Glutamate-ammonia-ligase adenylyltransferase is a bacterial enzyme, and the target here was a sequence listed under that name from Gammaproteobacteria, possibly a single domain. The site combined helices, strands and loops, and the binder was an 86-residue minibinder.

Target sequence: MATLRQSKKLDNFTRRYLYGLAILATAGVIWWLSTLDFRVGELNNLLAEDPQLAAYPYTFRVISLENGVARMSSPRSARMSAIRGLRVMFPALVDASVDSEQMTAAQKELARLQFHAAQLISEQDDVKRVLWELDTRWLGSHGIYIQ

Starting binder: DEDRYLNYSPYGMIEISEETAEELLAKAEENPELLEEFAEKFGLEDEYENGNLSFIEINGEPFVLAKFEDEDGDPYYAIIPAEELN

Here is the predicted structure of the unmutated complex.
């Protein structure tokens, strides 16, 4: 019961128990940290702090940053029309034709803000380039199914 | 190369109607070197090879007109400023 050695204030069972707890706590912290992506979170905070992007109905996000390549979400792609997404973002465009002034202006504004988001991320020292990924989850949540 | 290159989406792409695309295509000019370079930069080699990229000018400004297919197989058309190559 009592510890018999002055150099060890605790018996062997208590010391092993404390080591076991420390190892488990350390492993838990390492596991928790390995599931976080602090850099992606910081980049998304940068986007969220920008007044123009914060006011826009679609939220451009960084999905990942790997080897200097930031993958960002987009409501359009080079091979996917933006028109359906714009009608979701702006109900006033539901009946606007593709060539209408309001639809053309909306397309230009989307392009301008997407470029601005890419510039903000590309200015970071650890970002070498930006790649766009079509945001199928956002589109699907608004009834636009793409496969 | 440390350039901040933006890939896979020409930012200035503006979708247009089929009627407008047909009017512009009637004025298409030959510029295969520009179209090939454009296709390589934006991953549009299939469209280039299929003849779905065209060089046009609108009010003296150069554009690439692209024909795409949506998920339903229906065509849609867009114009892209040629300066996106820069």
């Amino acid at each position: 019961m009592a510890t018999l050695r002055q150099s060890k204030k605790l018996d062997n069972f208590t010391r092993r128990y404390l080591y076991g707890l420390a190892i488990l706590a350390t492993a838990g912290v390492i596991w928790w940290l390995s599931t976080l992506d602090f850099r992606v979170g910081e980049l998304n905070n940068l986007l969220a702090e920008d007044p123009q992007l914060a006011a826009y109905p679609y939220t451009f996000r960084v999905i990942s940053l790997e080897n200097g390549v930031a993958r960002m979400s987009s409501p359009r792609s080079a091979r996917m029309s933006a028109i359906r997404g714009l009608r979701v973002m702006f109900p006033a465009l539901v009946d606007a034709s593709v060539d209408s002034e309001q639809m053309t202006a909306a397309q230009k504004e989307l392009a301008r803000l997407q470029f601005h988001a890419a510039q903000l991320i590309s200015e970071q020292d650890d970002v070498k380039r930006v790649l766009w990924e079509l945001d199928t989850r956002w589109l699907g949540s608004h009834g636009i199914y793409i496969q | 190369d440390e350039d901040r290159y933006l890939n896979y989406s020409p930012y200035g792409m503006i979708e247009i109607s089929e009627e407008t695309a047909e009017e512009l295509l009637a004025k298409a000019e030959e510029n295969p070197e520009l179209l090939e370079e454009f296709a390589e930069k934006f991953g549009l080699e299939d469209e280039y090879e299929n003849g779905n990229l065209s060089f046009i000018e609108i009010n003296g400004e150069p554009f690439v007109l692209a024909k795409f297919e949506d998920e339903d197989g229906d065509p849609y058309y867009a114009i892209i400023p040629a300066e996106e190559l820069n």

At the outset, the binder's loop from Asn7 to Ser17 ran across the target, meeting Arg76, Asp99, Gln107 and Trp132 among others. Every structure and binding outcome below came from computation rather than measurement. Each mutant was made from and compared with the best design so far, the incumbent. Swaps always name binder residues.

## Asn7Gly/Tyr76Phe

With Asn7Gly/Tyr76Phe, predicted binding improved, and both swaps were kept. Gly7 traded asparagine's packing on target Leu131 for a backbone-to-backbone hydrogen bond with Trp132. On a binder strand, Phe76 lost the tyrosine's hydrogen bonds but packed along target Ala78 through Ser81. Binder Glu15 also moved from target Val98 toward Ser81 and Ala82. Neither swap could be credited alone.

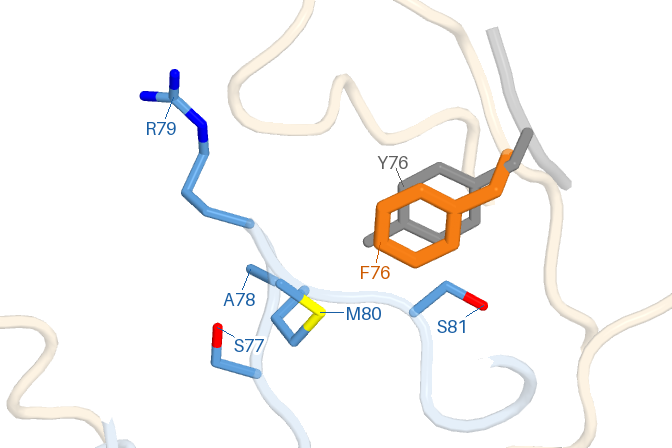
Tyr76Phe beside target Ser77 through Ser81, with the old side chain gray, the new one orange and target residues blue. Each close-up shows one of several predicted models, with close polar atoms joined by dashes; the text counts only contacts that most of the models share.

## Ser9Phe

The Ser9Phe mutant's modelled interaction gained strength over the incumbent, and the swap was carried forward. The small loop serine had only grazed target Arg76 and Trp132. Phenylalanine packed against both, plus Ser77 and Gln114, suggesting that its broad ring filled underused space.

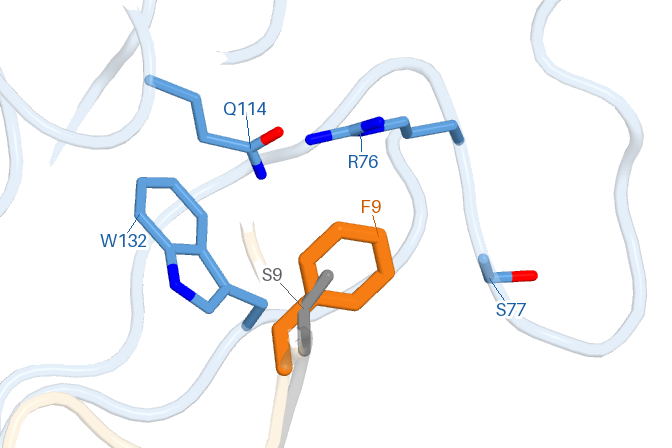
Ser9Phe with target Arg76, Ser77, Gln114 and Trp132.

## Tyr11His/Ile14Leu

Tyr11His/Ile14Leu was expected to make binding neither stronger nor weaker, so the incumbent stayed. His11 preserved the tyrosine's hydrogen bonds to target Arg76 and Trp132 and its packing on Gln114 and Phe115, but lost packing on Ala118 and Trp132. Further along the loop, Leu14 held target Gln107 and exchanged Lys108 for Thr104.

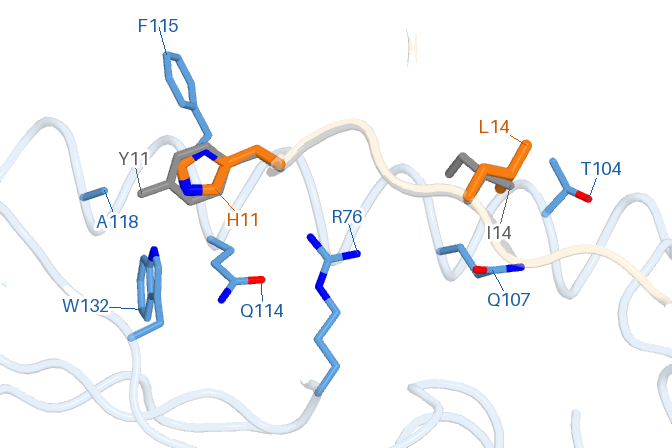
Tyr11His/Ile14Leu among target Arg76, Thr104, Gln107, Gln114, Phe115, Ala118 and Trp132.

## Tyr5Trp/Tyr11Phe

For Tyr5Trp/Tyr11Phe, predicted affinity stayed level, and neither swap was kept. Trp5 reached target Ser77 and Trp132, where the loop tyrosine had no lasting contact. Phe11 retained its predecessor's packing but lost the hydrogen bond to target Trp132. The hydroxyl looked dispensable, although Trp5 might have offset its loss.

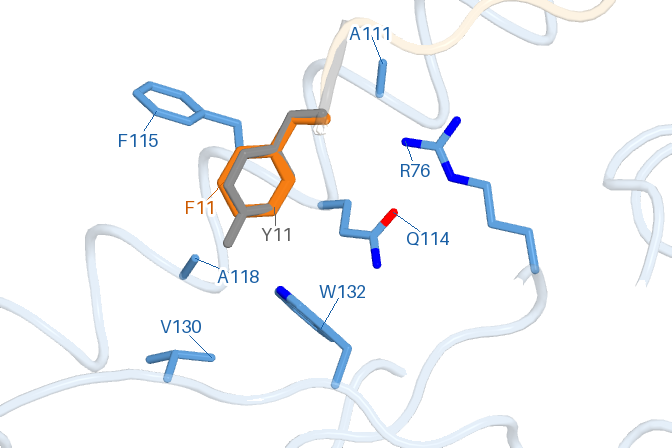
Tyr11Phe with target Arg76, Gln114, Phe115, Ala118 and Trp132.

## Leu6Tyr/Tyr11Pro

In the Leu6Tyr/Tyr11Pro mutant, modelled recognition of the target was poorer, and the pair was dropped. Tyr6 packed on target Ser77 and Leu134, where leucine had only brushed Trp132. Pro11 kept the backbone hydrogen bond to target Arg76 but gave up Gln114, Phe115, Ala118 and Trp132. Since histidine and phenylalanine had been tolerated, losing the aromatic ring was the likelier cause.

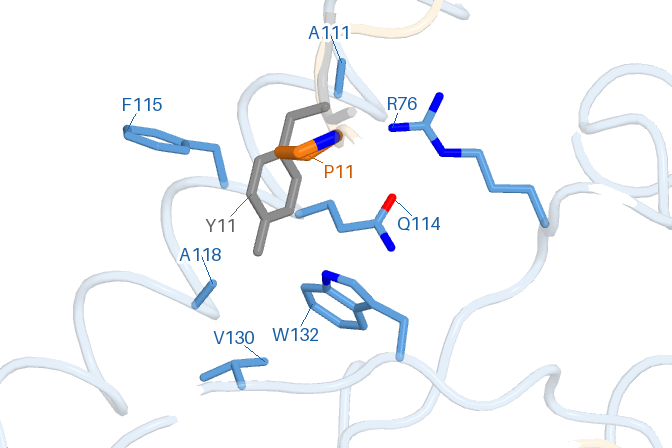
Tyr11Pro with target Arg76, Gln114, Phe115, Ala118 and Trp132.

## Asp3Ser

The Asp3Ser mutant's computed bond with the target was as strong as the incumbent's, which remained in place. Neither side chain at this loop position engaged the target consistently, so removing the charge apparently cost little.

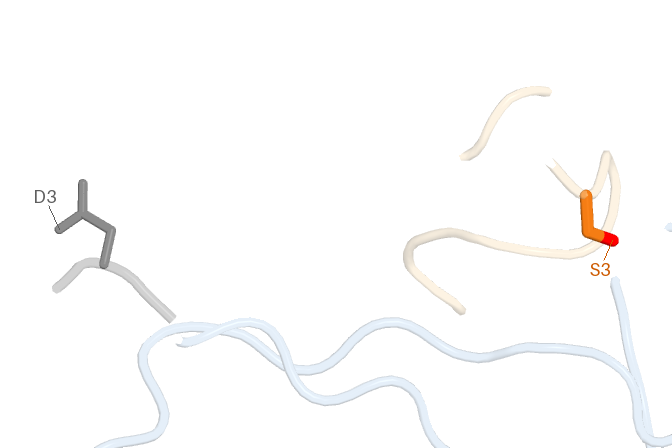
Asp3Ser, with the old binder overlaid on the new pose and no target residue near enough to draw.

## Leu6Met

With Leu6Met, predicted binding held steady, and the swap was set aside. Leucine's faint contact with target Trp132 disappeared, and the more flexible methionine found no regular partner.

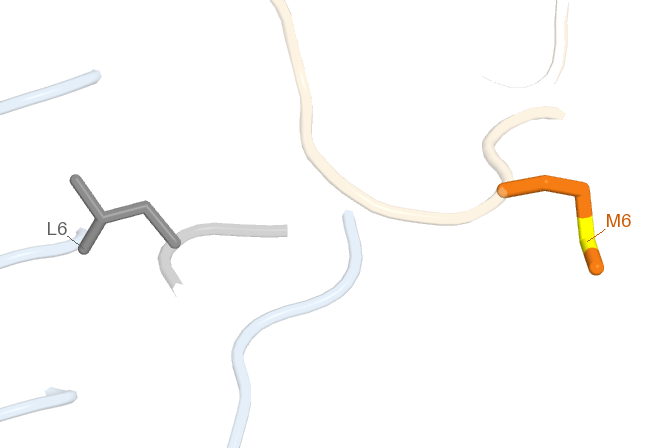
Leu6Met, with the old binder overlaid on the new pose and no target residue in range.

## Ile14Asp

The Ile14Asp mutant's predicted interaction lost a great deal of strength, and it was discarded. Isoleucine had rested on Gln107 and Lys108 of a target helix, but the mutant could not be placed reliably. Pressing a carboxylate against this surface may have cost too much in lost hydration, despite the nearby lysine.

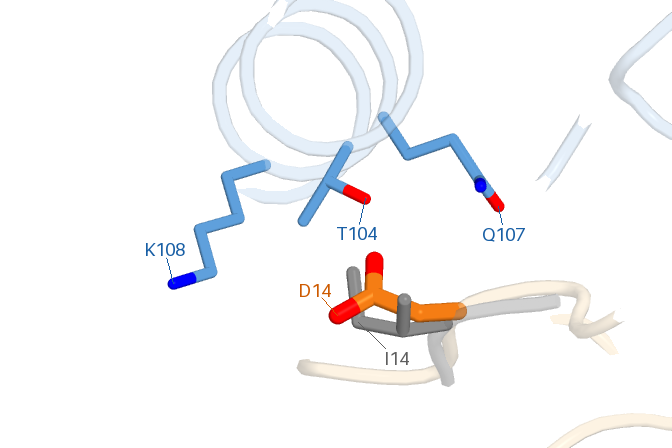
Ile14Asp overlaid on the earlier design's pose, beside target Thr104, Gln107 and Lys108.

## Leu6Glu/Glu69Gln

There was reason to expect stronger binding from Leu6Glu/Glu69Gln, which became the incumbent. Glu6 lost leucine's light touch on target Trp132, while Gln69, on a strand, skimmed target Ala78 and Arg79 just as glutamate had. Binder Tyr8 and Phe9 also lost packing on target Leu131 and Ser77, respectively. The contacts did not explain the gain.

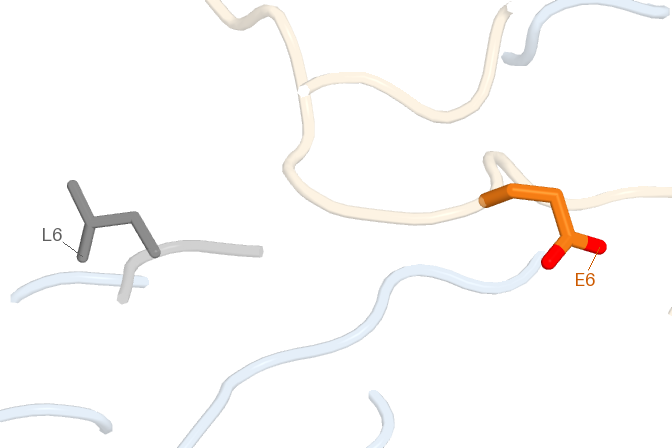
Leu6Glu, with the old binder overlaid on the new pose and no target residue close enough to show.

## Phe9Met/Met13Glu

For Phe9Met/Met13Glu, predicted affinity fell sharply, and both swaps were rejected. Met9 only grazed target Val130 and Trp132, abandoning the ring's packing. Glu13 replaced a backbone hydrogen bond to target Arg76 with packing and a salt bridge. The pose shifted, and binder Tyr11 lost both hydrogen bonds and its contact with target Ala118. Either swap could have unseated the loop.

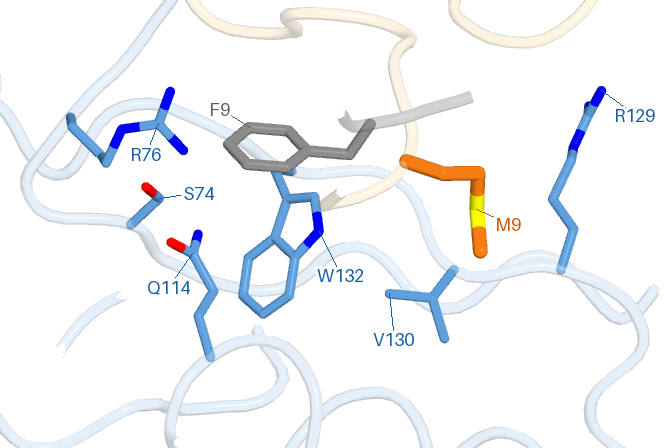
Phe9Met with target Arg76, Gln114, Val130 and Trp132.

## Tyr5Phe

In the Tyr5Phe mutant, modelled recognition was intact, and the incumbent stood. Tyrosine had lightly touched target Trp132, whereas phenylalanine packed on Ser77 and Ala78. That extra contact with small side chains seemed to add little.

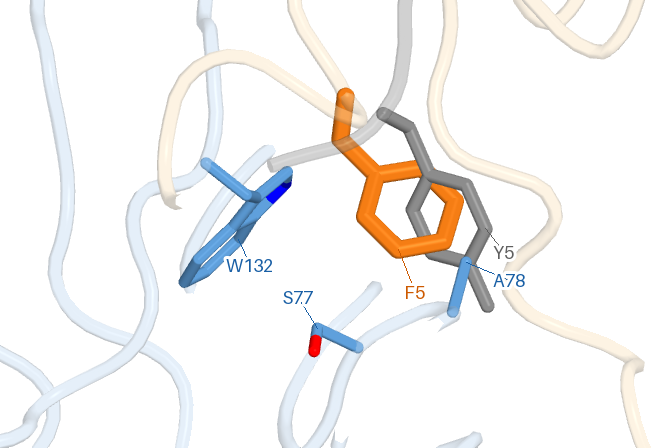
Tyr5Phe near target Ser77, Ala78 and Trp132.

## Tyr8Phe/Glu15Gly

The Tyr8Phe/Glu15Gly mutant's computed bond with the target was far weaker than the incumbent's, and it went no further. Position 8 remained in marginal contact with target Arg129. Gly15 kept its backbone hydrogen bond to target Gln107 but lost glutamate's hydrogen bonds to Ser81 and the Ala82 backbone, along with packing on Ser81 and Ile83. Binder Tyr11 and Phe76 each lost some packing too. Removing the glutamate probably did most of the damage.

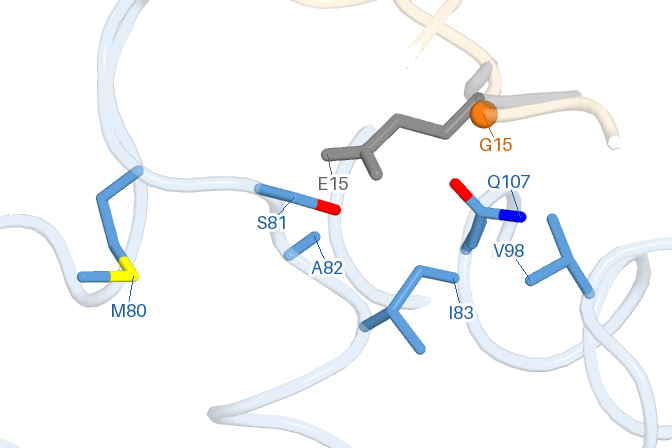
Glu15Gly with target Ser81, Ala82, Ile83 and Gln107.

## Ile14Asn

With Ile14Asn, predicted binding was essentially unchanged, and isoleucine stayed. Asparagine still packed on target Gln107, though no longer on Lys108. Being aspartate's neutral counterpart, it suggested that the earlier trouble here came from negative charge rather than polarity.

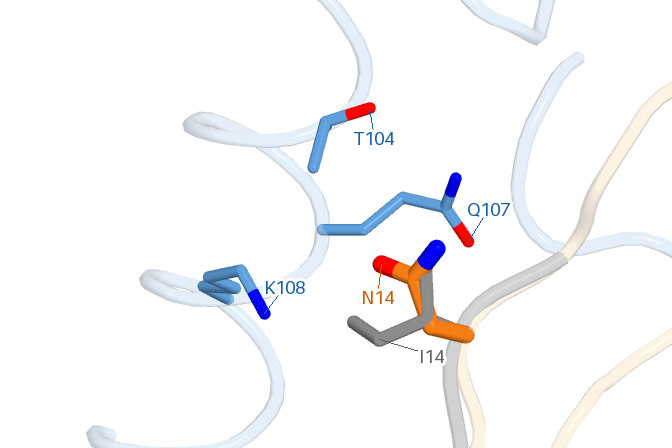
Ile14Asn beside target Thr104, Gln107 and Lys108.

## Glu15Leu/Phe68Asn

The Glu15Leu/Phe68Asn mutant's modelled interaction lost strength, and the pair was dropped. Leu15 preserved packing on target Ser81 and Ile83 but could not make glutamate's side-chain hydrogen bonds. On a binder strand, Asn68 gave up the ring's packing on target Ala78, and binder Phe76 lost that contact too. New contacts elsewhere, including a salt bridge from binder Glu47 to target Arg79, apparently did not compensate.

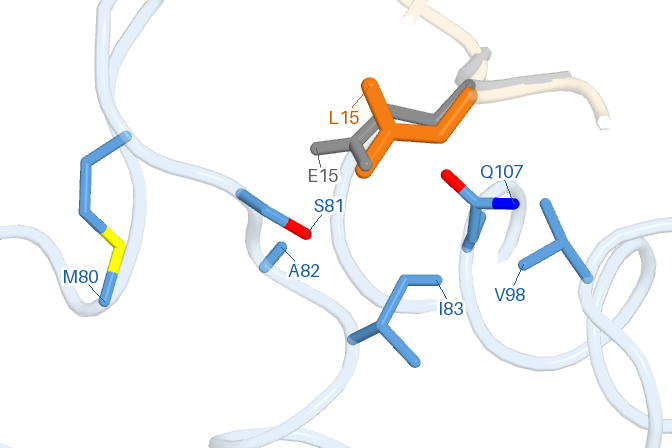
Glu15Leu with target Ser81, Ala82, Ile83 and Gln107.

## Ile16Ser

Ile16Ser was expected to leave binding about the same, and it was not adopted. Both side chains merely brushed target Val98 and Asp99, suggesting that this loop position contributed little.

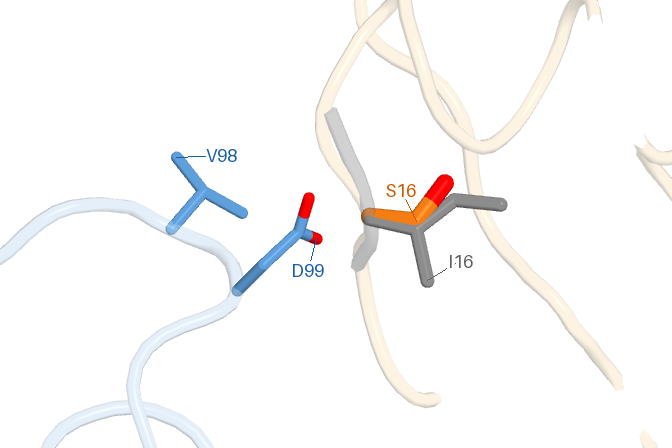
Ile16Ser near target Val98 and Asp99.

## Ile16Tyr/Phe68Gln

For Ile16Tyr/Phe68Gln, predicted affinity fell, leaving the incumbent in place. Tyr16 remained peripheral, adding only a light touch on target Thr104. Gln68 replaced packing on target Ala78 with a hydrogen bond to its backbone. Binder Phe76 again lost Ala78, although Pro10 and Met13 gained it. Both polar replacements at 68 thus hinted that the ring mattered, but neither was tested alone.

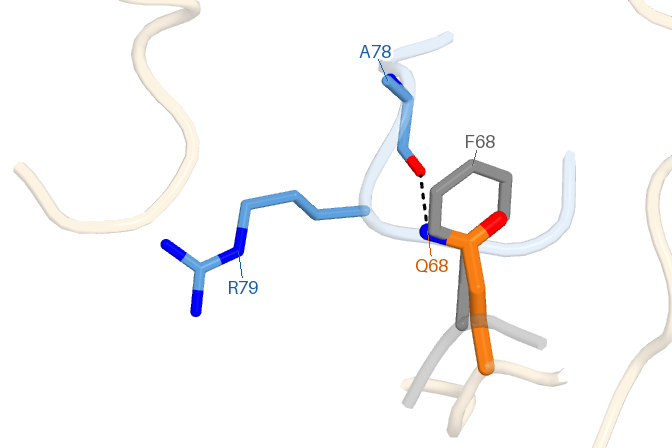
Phe68Gln beside target Ala78 and Arg79.

## Tyr5Phe/Glu71Asp

In the Tyr5Phe/Glu71Asp mutant, modelled recognition matched the incumbent's, and neither swap was kept. Phe5 again moved from the edge of target Trp132 onto Ser77 and Ala78. In another binder loop, the shorter Asp71 packed on target Ile146 just as glutamate had.

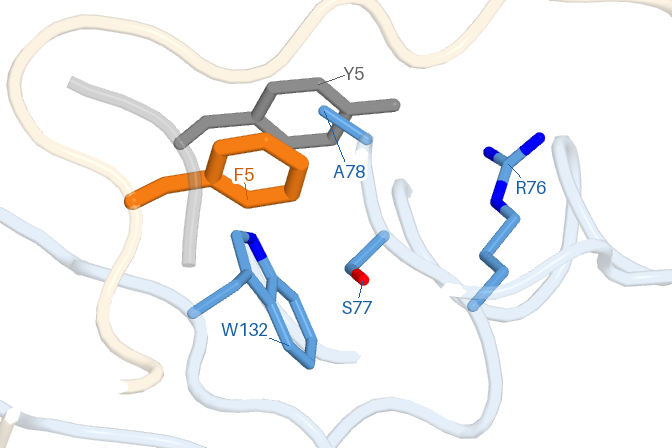
Tyr5Phe with target Arg76, Ser77, Ala78 and Trp132.

## What this target wants

The best design carried Leu6Glu/Asn7Gly/Ser9Phe/Glu69Gln/Tyr76Phe. Its interface was modelled confidently, and its predicted binding was far better than the starting binder's.

Final binder: DEDRYEGYFPYGMIEISEETAEELLAKAEENPELLEEFAEKFGLEDEYENGNLSFIEINGEPFVLAKFQDEDGDPFYAIIPAEELN

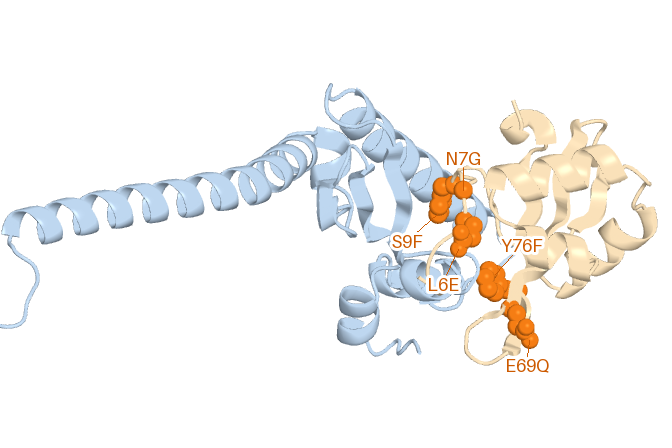
The final complex, with the target pale blue, the binder pale orange and side chains changed from the start as orange spheres.

The predictions favored aromatic rings at binder positions 9 and 11. Phe9, the only improvement traced to a single swap, lay against target Arg76, Gln114 and Trp132. Position 11 accepted tyrosine, histidine or phenylalanine against target Gln114 and Phe115. Glu15 appeared to need its hydrogen-bonding side chain near target Ser81 and Ala82, while Phe68 and Phe76 supplied nonpolar packing around target Ala78.

Binder Ser17 and Thr20 hydrogen-bonded to target Asp99 but were never varied. The final model also placed binder Glu2, Asp3 and Arg4 against target Arg79, Leu134 and Glu133, respectively, although Arg4 sat near the like charge of target Arg71. Binder positions 3, 5, 16 and 71 tolerated at least some change.

The predictions favored a neutral side chain at 14, and aspartate was the clearest thing to avoid. With less certainty, because the swaps came in pairs, they also argued against methionine at 9, proline at 11, glutamate at 13, glycine or leucine at 15, and a polar amide at 68.